The target is a DUF4031 domain-containing protein from Actinomycetota, and the sequence used may be a single domain of it. The site is mostly helical, with neighboring loops and the target's N-terminus along its edge. The binder is a 122-residue nanobody.

Target sequence: MIYVDSPVWPAHGRLWAHLVSDTSLAELHIFAELLGAPRRGFDRDHYDIPSERVPVAIWLGAQATTSRHIARMLRAAGLRRPKHLTTPRPDLPVFLG

Starting nanobody: QVQLVESGGGSVQPGGSLRLSCVVSGYGVSTFSKGWFRQVPGKGLEWVSGILAKDGRKYYADSVKGRFTISQDNAKNTVYLQMNSLKPEDTAMYYCAARDPAVYYVRESLYWGKGTQVTVSS

This is the structural model for those sequences.
């Protein structure tokens, strides 16, 4: 499942949201490609997407949720060591919220 | 088999209006989300507007809010895009898209029309 939170994080004159998968990074990368989110916007376990991409993410099937829920999901996924990633277990989620 | 057929494209001067139509046919298409994307040659695909199958909620890209209106006729499985106050920047190939919400993976859930050209120029 792909999840997106509210675009409330200001940076670079824009508002941003987090895009995650509770299933795999492969699913996340495919979904992000359809959004036009560049690979450089990927940070270990999520994409940062600008507010204008949130409506299309929802239309494509992303579940709108809270930043707290996303932080919990990423913590749980990190504790299970993703099979296709070399990223170490995250001690803290990257999200600021 | 799912088919999407767009119509209503053409040439118009800045400030003009066009209405695009897309007839969606096939098994189960009344349950699909429907929407519009556009593409300028040499650039990526841009989402324009969509209607969610779940609740009929309508969404718009910021670049078209207030100028474009999406609507649908569920009895005909037809989605419309009313485009007002057209600008040269709206020039693109416009694609109808449909998404089957029962298909988990997004790429396999999508169906595309062949597009209709919209040209806005003096």
């Amino acid at each position: 499942m792909i999840y997106v939170d509210s675009p409330v994080w200001p940076a670079h004159g824009r508002l941003w949201a987090h895009l995650v998968s509770d299933t795999s990074l492969a699913e996340l990368h495919i979904f992000a490609e359809l959004l036009g989110a560049p690979r450089r916007g990927f940070d270990r376990d999520h994409y940062d997407i600008p507010s204008e991409r949130v409506p299309v993410a929802i239309w494509l099937g992303a579940q709108a949720t809270t930043s707290r829920h996303i932080a919990r999901m990423l913590r749980a996924a990190g504790l299970r060591r993703p099979k296709h990633l070399t990223t170490p277990r995250p001690d803290l989620p990257v999200f600021l919220g | 088999q799912v088919q999407l057929v767009e119509s209503g494209g053409g040439s118009v001067q800045p400030g003009g209006s066009l209405r695009l139509s897309c007839v969606v046919s096939g098994y189960g298409v009344s349950t699909f989300s429907k929407g519009w994307f556009r593409q300028v040659p040499g650039k990526g695909l841009e989402w324009v507007s969509g209607i969610l199958a779940k609740d009929g909620r309508k969404y718009y890209a910021d670049s078209v809010k207030g100028r474009f209106t999406i609507s649908q006729d569920n009895a005909k499985n037809t989605v419309y895009l009313q485009m007002n106050s057209l600008k040269p920047e709206d020039t693109a190939m416009y694609y109808c898209a449909a998404r089957d919400p029962a298909v988990y993976y997004v790429r396999e859930s999508l169906y595309w029309g062949k597009g209709t050209q919209v040209t806005v120029s003096s």

Numbering runs sequentially along each chain and follows no antibody scheme. All structures and outcomes here are computed, and none has been checked by experiment.

On the target, one helix presents P55, V56, I58, W59 and L60, and another presents E27, F31, E33 and L34, with M1, D22 and T23 in loops nearby. The starting nanobody meets the first helix with framework residues and all three CDRs, and reaches the rest with CDR3. It serves as the baseline until a design improves on it and takes its place.

Design 1 makes the CDR1 swap S33->R, and predicted affinity is lower. Serine rests against the target's W59. Arginine keeps that contact and adds hydrogen bonds to the backbone of target I58 and W59, but the binder's R99 stops packing on W59 and its Y104 loses a hydrogen bond to target T23. The long, charged side chain may cost its neighbors more than its own bonds are worth.

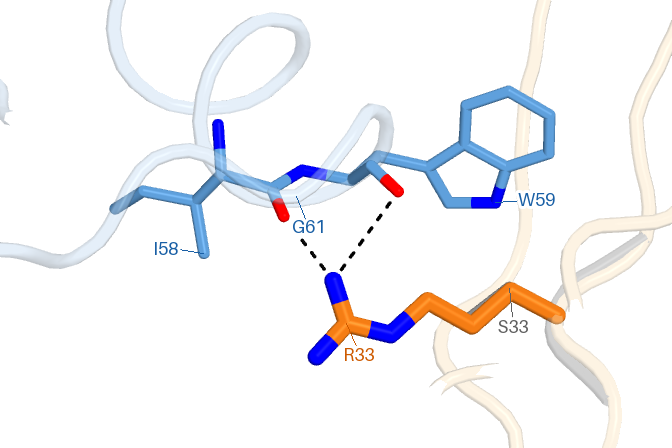
S33->R beside target I58, W59 and G61, with the old side chain in gray, the new one in orange and target residues in blue. Dashes in these pictures mark polar contacts in a single prediction; the discussion ignores those that don't recur across predictions.

In design 2, I51->S in CDR2 leaves predicted affinity about the same. Both residues hydrogen-bond to target W59 through their own backbone, which may be why the side chain matters little. Elsewhere, binder L45 and R107 pick up contacts with target L96 and L92, respectively, while binder Y104 gives up hydrogen bonds to target M1 and T23. The swap is not kept.

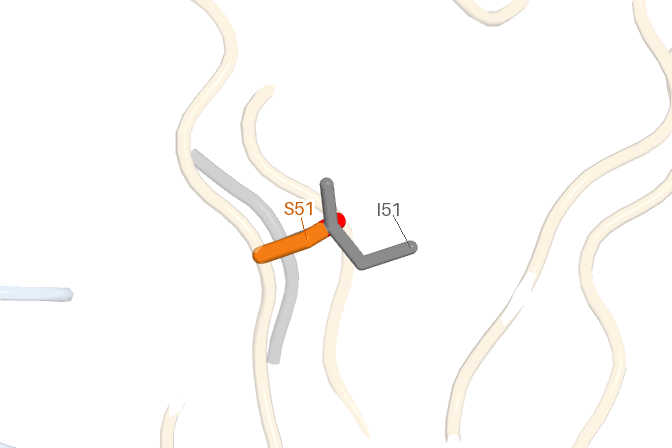
I51->S, with no target residue near enough to be drawn.

Design 3 tries S33->N, which the calculation neither favors nor disfavors. Asparagine still lies against target W59, and its amide adds a hydrogen bond to that residue's backbone. The backbone bond from binder I51 to W59 disappears, so the exchange looks even, and the baseline stands.

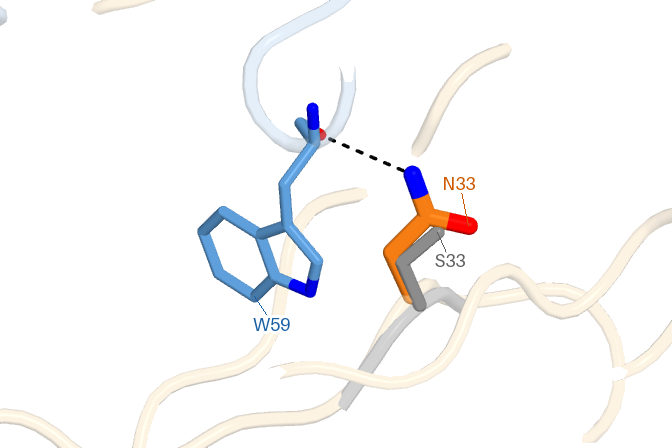
S33->N next to target W59.

Design 4 combines K34->I, A98->D, Y104->L and Y105->N, and is predicted to diminish binding greatly. No reliable bound structure emerges. In the baseline, binder K34 makes a backbone hydrogen bond to target W59, while A98 and Y105 only graze the target. Binder Y104 lies against target M1 and E27 and hydrogen-bonds to M1, T23 and E27. Leucine has no hydroxyl to offer that polar patch, but the loss cannot be assigned to any one swap.

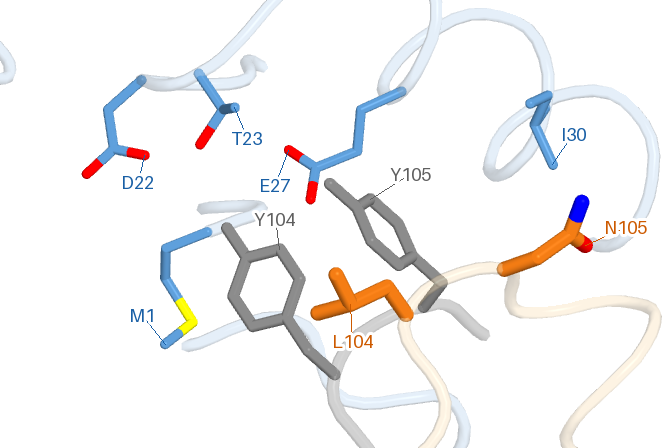
Y104->L and Y105->N near target M1, D22, T23, E27 and I30.

Design 5, A97->F at the base of CDR3, is strongly disfavored by the calculation. The alanine makes only glancing contact with target W59, and with phenylalanine the model finds no convincing complex. A large ring may not fit here, either against the tryptophan or within the nanobody itself.

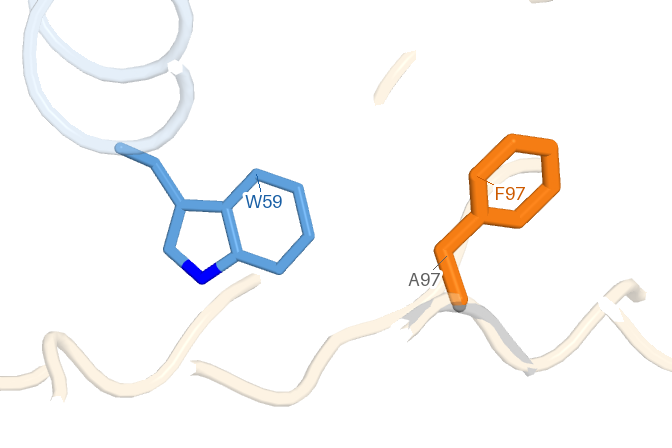
A97->F overlaid on the baseline complex, beside target W59.

With L110->T in CDR3, design 6 has lower predicted affinity. Leucine packs against target W59 and L60, and the threonine variant has no dependable placement on the target. A shorter, partly polar side chain probably covers this hydrophobic pair less well.

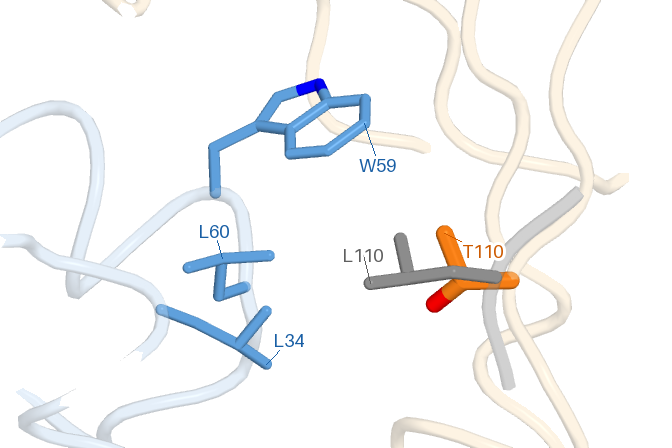
L110->T overlaid on the baseline complex, with target L34, W59 and L60.

Design 7 puts L110->S at the same position, and predicted affinity is much lower. Again the binding mode is uncertain. Serine retains even less of leucine's nonpolar surface than threonine does, so the two results together suggest that target W59 and L60 need hydrophobic bulk here.

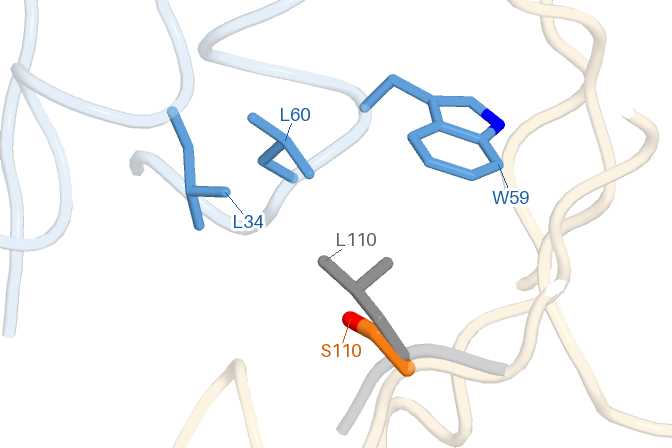
L110->S overlaid on the baseline complex, with target L34, W59 and L60.

Design 8 brings together G50->N, L52->Y, Y104->D and Y105->S, a set the calculation heavily disfavors. It yields no trustworthy complex. In the baseline, binder G50 just brushes target W59, and L52 packs on target I58 and W59. Aspartate at 104 would replace a well-connected ring with a negative charge close to target D22 and E27. Repulsion is plausible, though the other swaps could be responsible too.

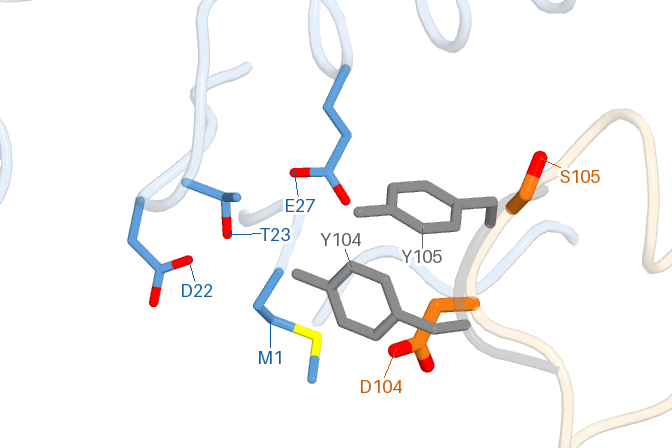
Y104->D and Y105->S overlaid on the baseline complex, near target M1, D22, T23 and E27.

Design 9 carries G35->K, L52->P, Y104->V and Y105->F, and a large drop in binding is predicted. The model cannot place it with confidence. Lysine adds length and charge where glycine only skims target W59, proline may distort CDR2, and valine lacks both the ring and the hydroxyl of binder Y104. These possible costs cannot be separated.

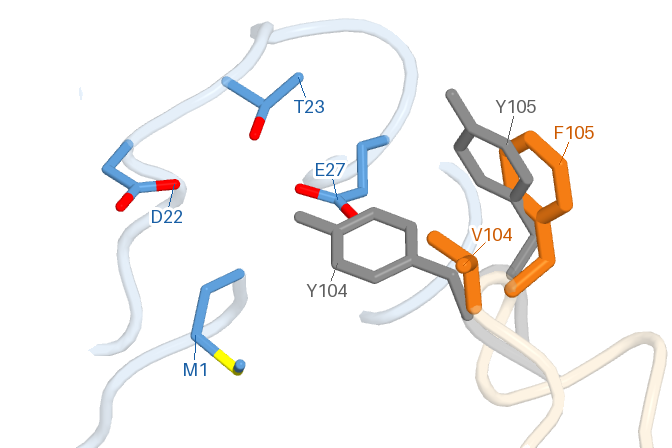
Y104->V and Y105->F overlaid on the baseline complex, near target M1, D22, T23 and E27.

In design 10, the CDR3 swap R99->E is predicted to diminish binding sharply. Arginine lays its side chain across target W59 and L60 and hydrogen-bonds to the L60 backbone, whereas the glutamate variant settles into no clear complex. A negative charge is probably a poor match for these nonpolar side chains and the backbone carbonyls at the end of their helix.

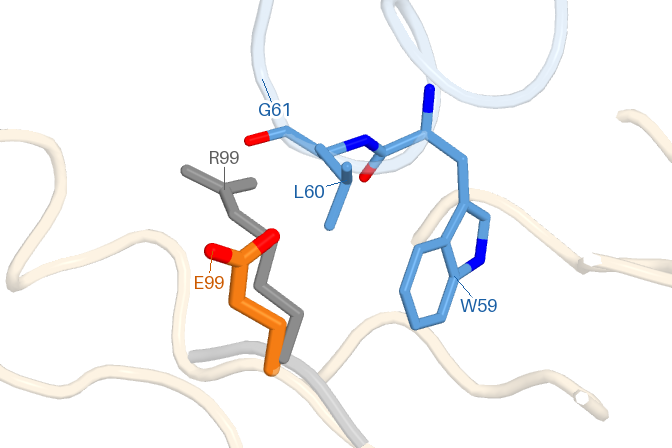
R99->E overlaid on the baseline complex, with target W59, L60 and G61.

Design 11 tests G50->Q in CDR2, and its predicted affinity is far below the baseline's. No credible bound structure is found. Glycine hardly touches target W59, but having no side chain may be its contribution, leaving room for the tryptophan that glutamine would take up.

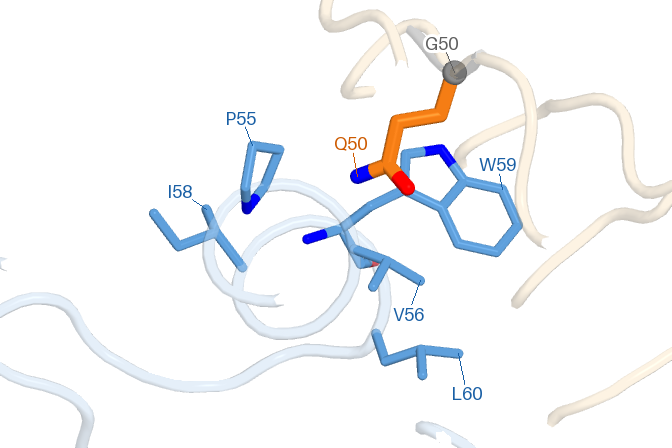
G50->Q overlaid on the baseline complex, with target P55, V56, I58, W59 and L60.

Design 12 makes the CDR3 swap Y105->H and is favored by the calculation. Tyrosine only grazes target E27, and histidine has no persistent contact with the target, so the contacts at this position do not explain the gain. This design becomes the baseline.

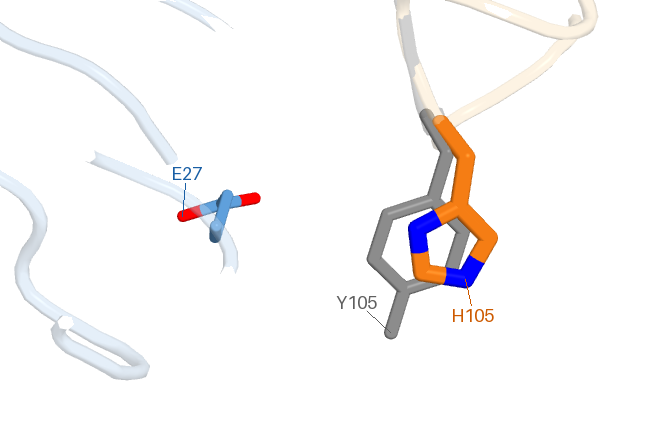
Y105->H near target E27.

Design 13 adds L52->F in CDR2, which is predicted to diminish binding. Phenylalanine packs on target I58 and W59 just as leucine does, but the binder's Y59 loses the contact it has with target I58 in the current baseline. In this setting, the larger ring may crowd its neighbor without reaching anything new. The swap is dropped.

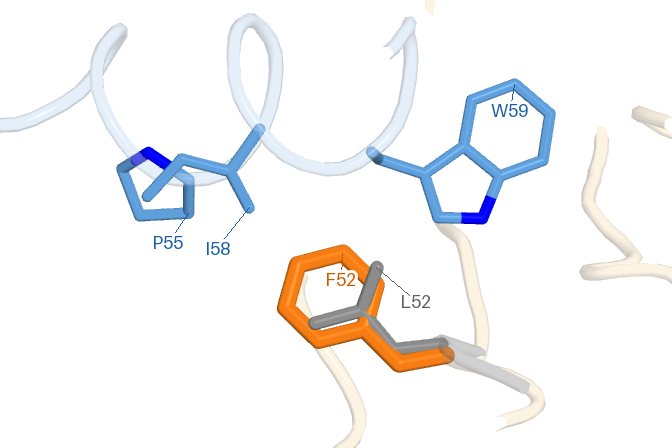
L52->F beside target P55, I58 and W59.

Design 14 combines S33->N, L52->F, R99->V and H105->Y, and predicted affinity is higher. The nanobody shifts on the target. Its N33 adds a hydrogen bond to the backbone of target W59, and F52 covers target I58 and W59. V99 gives up the bond that arginine makes to the W59 backbone in the baseline, but keeps the packing on W59 and L60, a natural role for a compact hydrophobic side chain. The restored Y105 now rests on target T23.

Elsewhere, binder F37 reaches target L34, and binder Y104 packs on target M1 and pairs with it backbone to backbone, replacing its earlier bond there. Binder W47 and Y59 lose contact with target P55 and I58, respectively. S33->N is neutral alone and L52->F is unfavorable alone, so the gain may come from V99 or from the way the swaps fit together in the shifted complex. All four are carried into the new baseline.

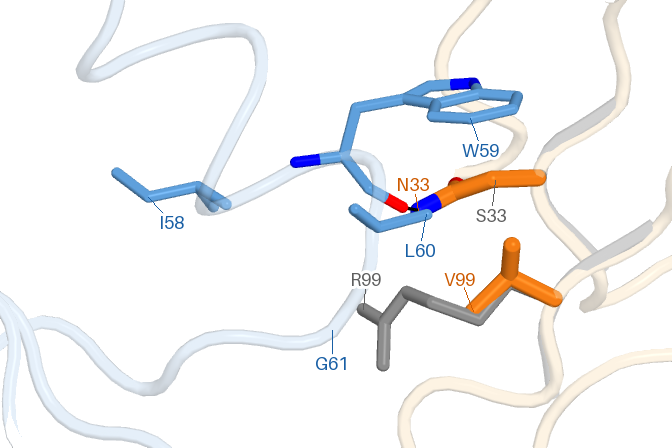
R99->V and S33->N with target I58, W59, L60 and G61.

Design 15 introduces Y59->L in the binder's CDR2 and is predicted to boost binding. Tyrosine packs only on target P55, while leucine packs on P55, V56 and W59. The branched aliphatic side chain appears to nestle into this nonpolar face of the helix better than a flat ring does. This is now the baseline.

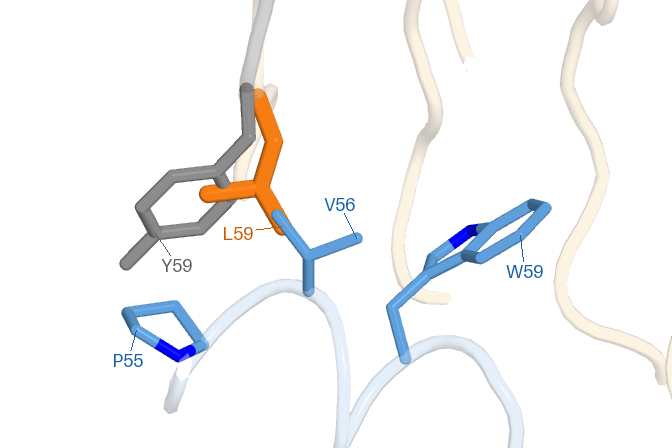
Binder Y59->L against target P55, V56 and W59.

Design 16 makes F52->Y, L59->Y, V99->R and V106->I, and the calculation strongly disfavors it. Binder Y52 gains a hydrogen bond to the backbone of target P55 and packs on P55 and W59, but leaves I58. Binder Y59 falls back to P55 alone. R99 bonds to the backbone of target L60 and packs on that residue, but no longer on W59. Binder V106 packs on target I2, E27 and F31 and bonds to E27 through its backbone, whereas I106 packs on target F31, L34 and L60 without that bond.

The framework contacts of F37 with target L34 and of W47 with target W59 also go, as does the backbone pairing of binder Y104 with target M1. No single swap can be blamed, but the new hydrogen bonds seem a poor trade for thinner packing around the tryptophan. The baseline stays.

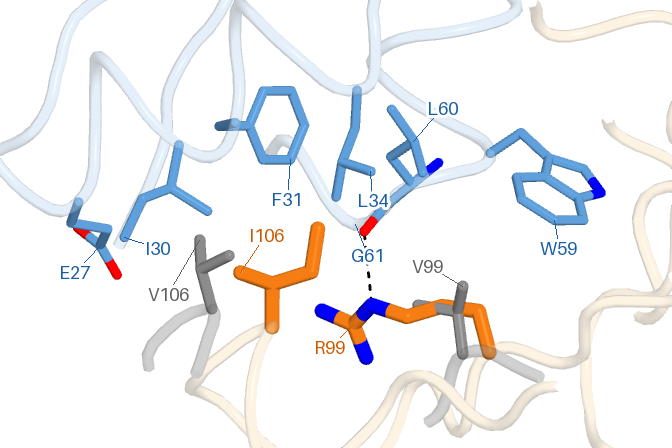
V106->I and V99->R with target E27, F31, L34, W59 and L60.

Design 17 tries N33->I in CDR1, and predicted affinity falls steeply. Asparagine both touches target W59 and hydrogen-bonds to its backbone, while the isoleucine variant gives no reliable complex. Isoleucine cannot make that bond, and its branched shape may fit badly. Taken with the serine and arginine results, this suggests the position suits a small polar residue.

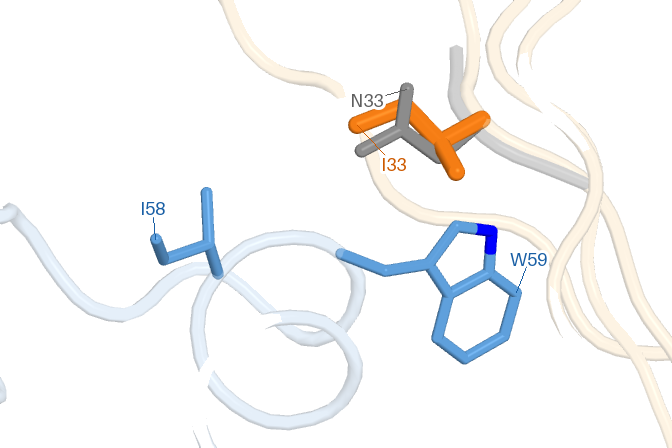
N33->I overlaid on the baseline complex, beside target I58 and W59.

The best design overall is design 15, which differs from the start by S33->N, L52->F, Y59->L and R99->V. Its predicted affinity is much higher than the starting nanobody's, and its interface is modelled with confidence.

Final nanobody: QVQLVESGGGSVQPGGSLRLSCVVSGYGVSTFNKGWFRQVPGKGLEWVSGIFAKDGRKLYADSVKGRFTISQDNAKNTVYLQMNSLKPEDTAMYYCAAVDPAVYYVRESLYWGKGTQVTVSS

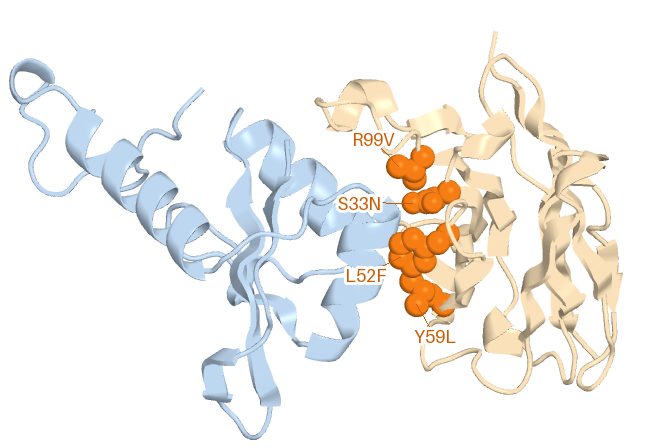
The final complex, with the target in pale blue, the binder in pale orange and the side chains that differ from the start as orange spheres.

The predictions favor a binder that encloses the target's W59 and covers the nonpolar helix face around it. Framework F37 and W47, together with F52, L59 and V99, supply that packing, although F52 is favored only in combination with other swaps. Leucine is preferred to tyrosine at binder position 59, and to threonine or serine at 110 in the starting complex. Position 33 suits a small polar side chain such as serine or asparagine. At the other end of the site, binder Y104 engages target M1 and D22, and V106 lies against target I2, E27 and F31. Both are sensible to keep, though neither is tested alone.

The predictions argue against enlarging binder G50 or A97, placing a negative charge at 99, or using arginine or isoleucine at 33. They also discourage adding hydrogen bonds at the expense of packing around the target's W59.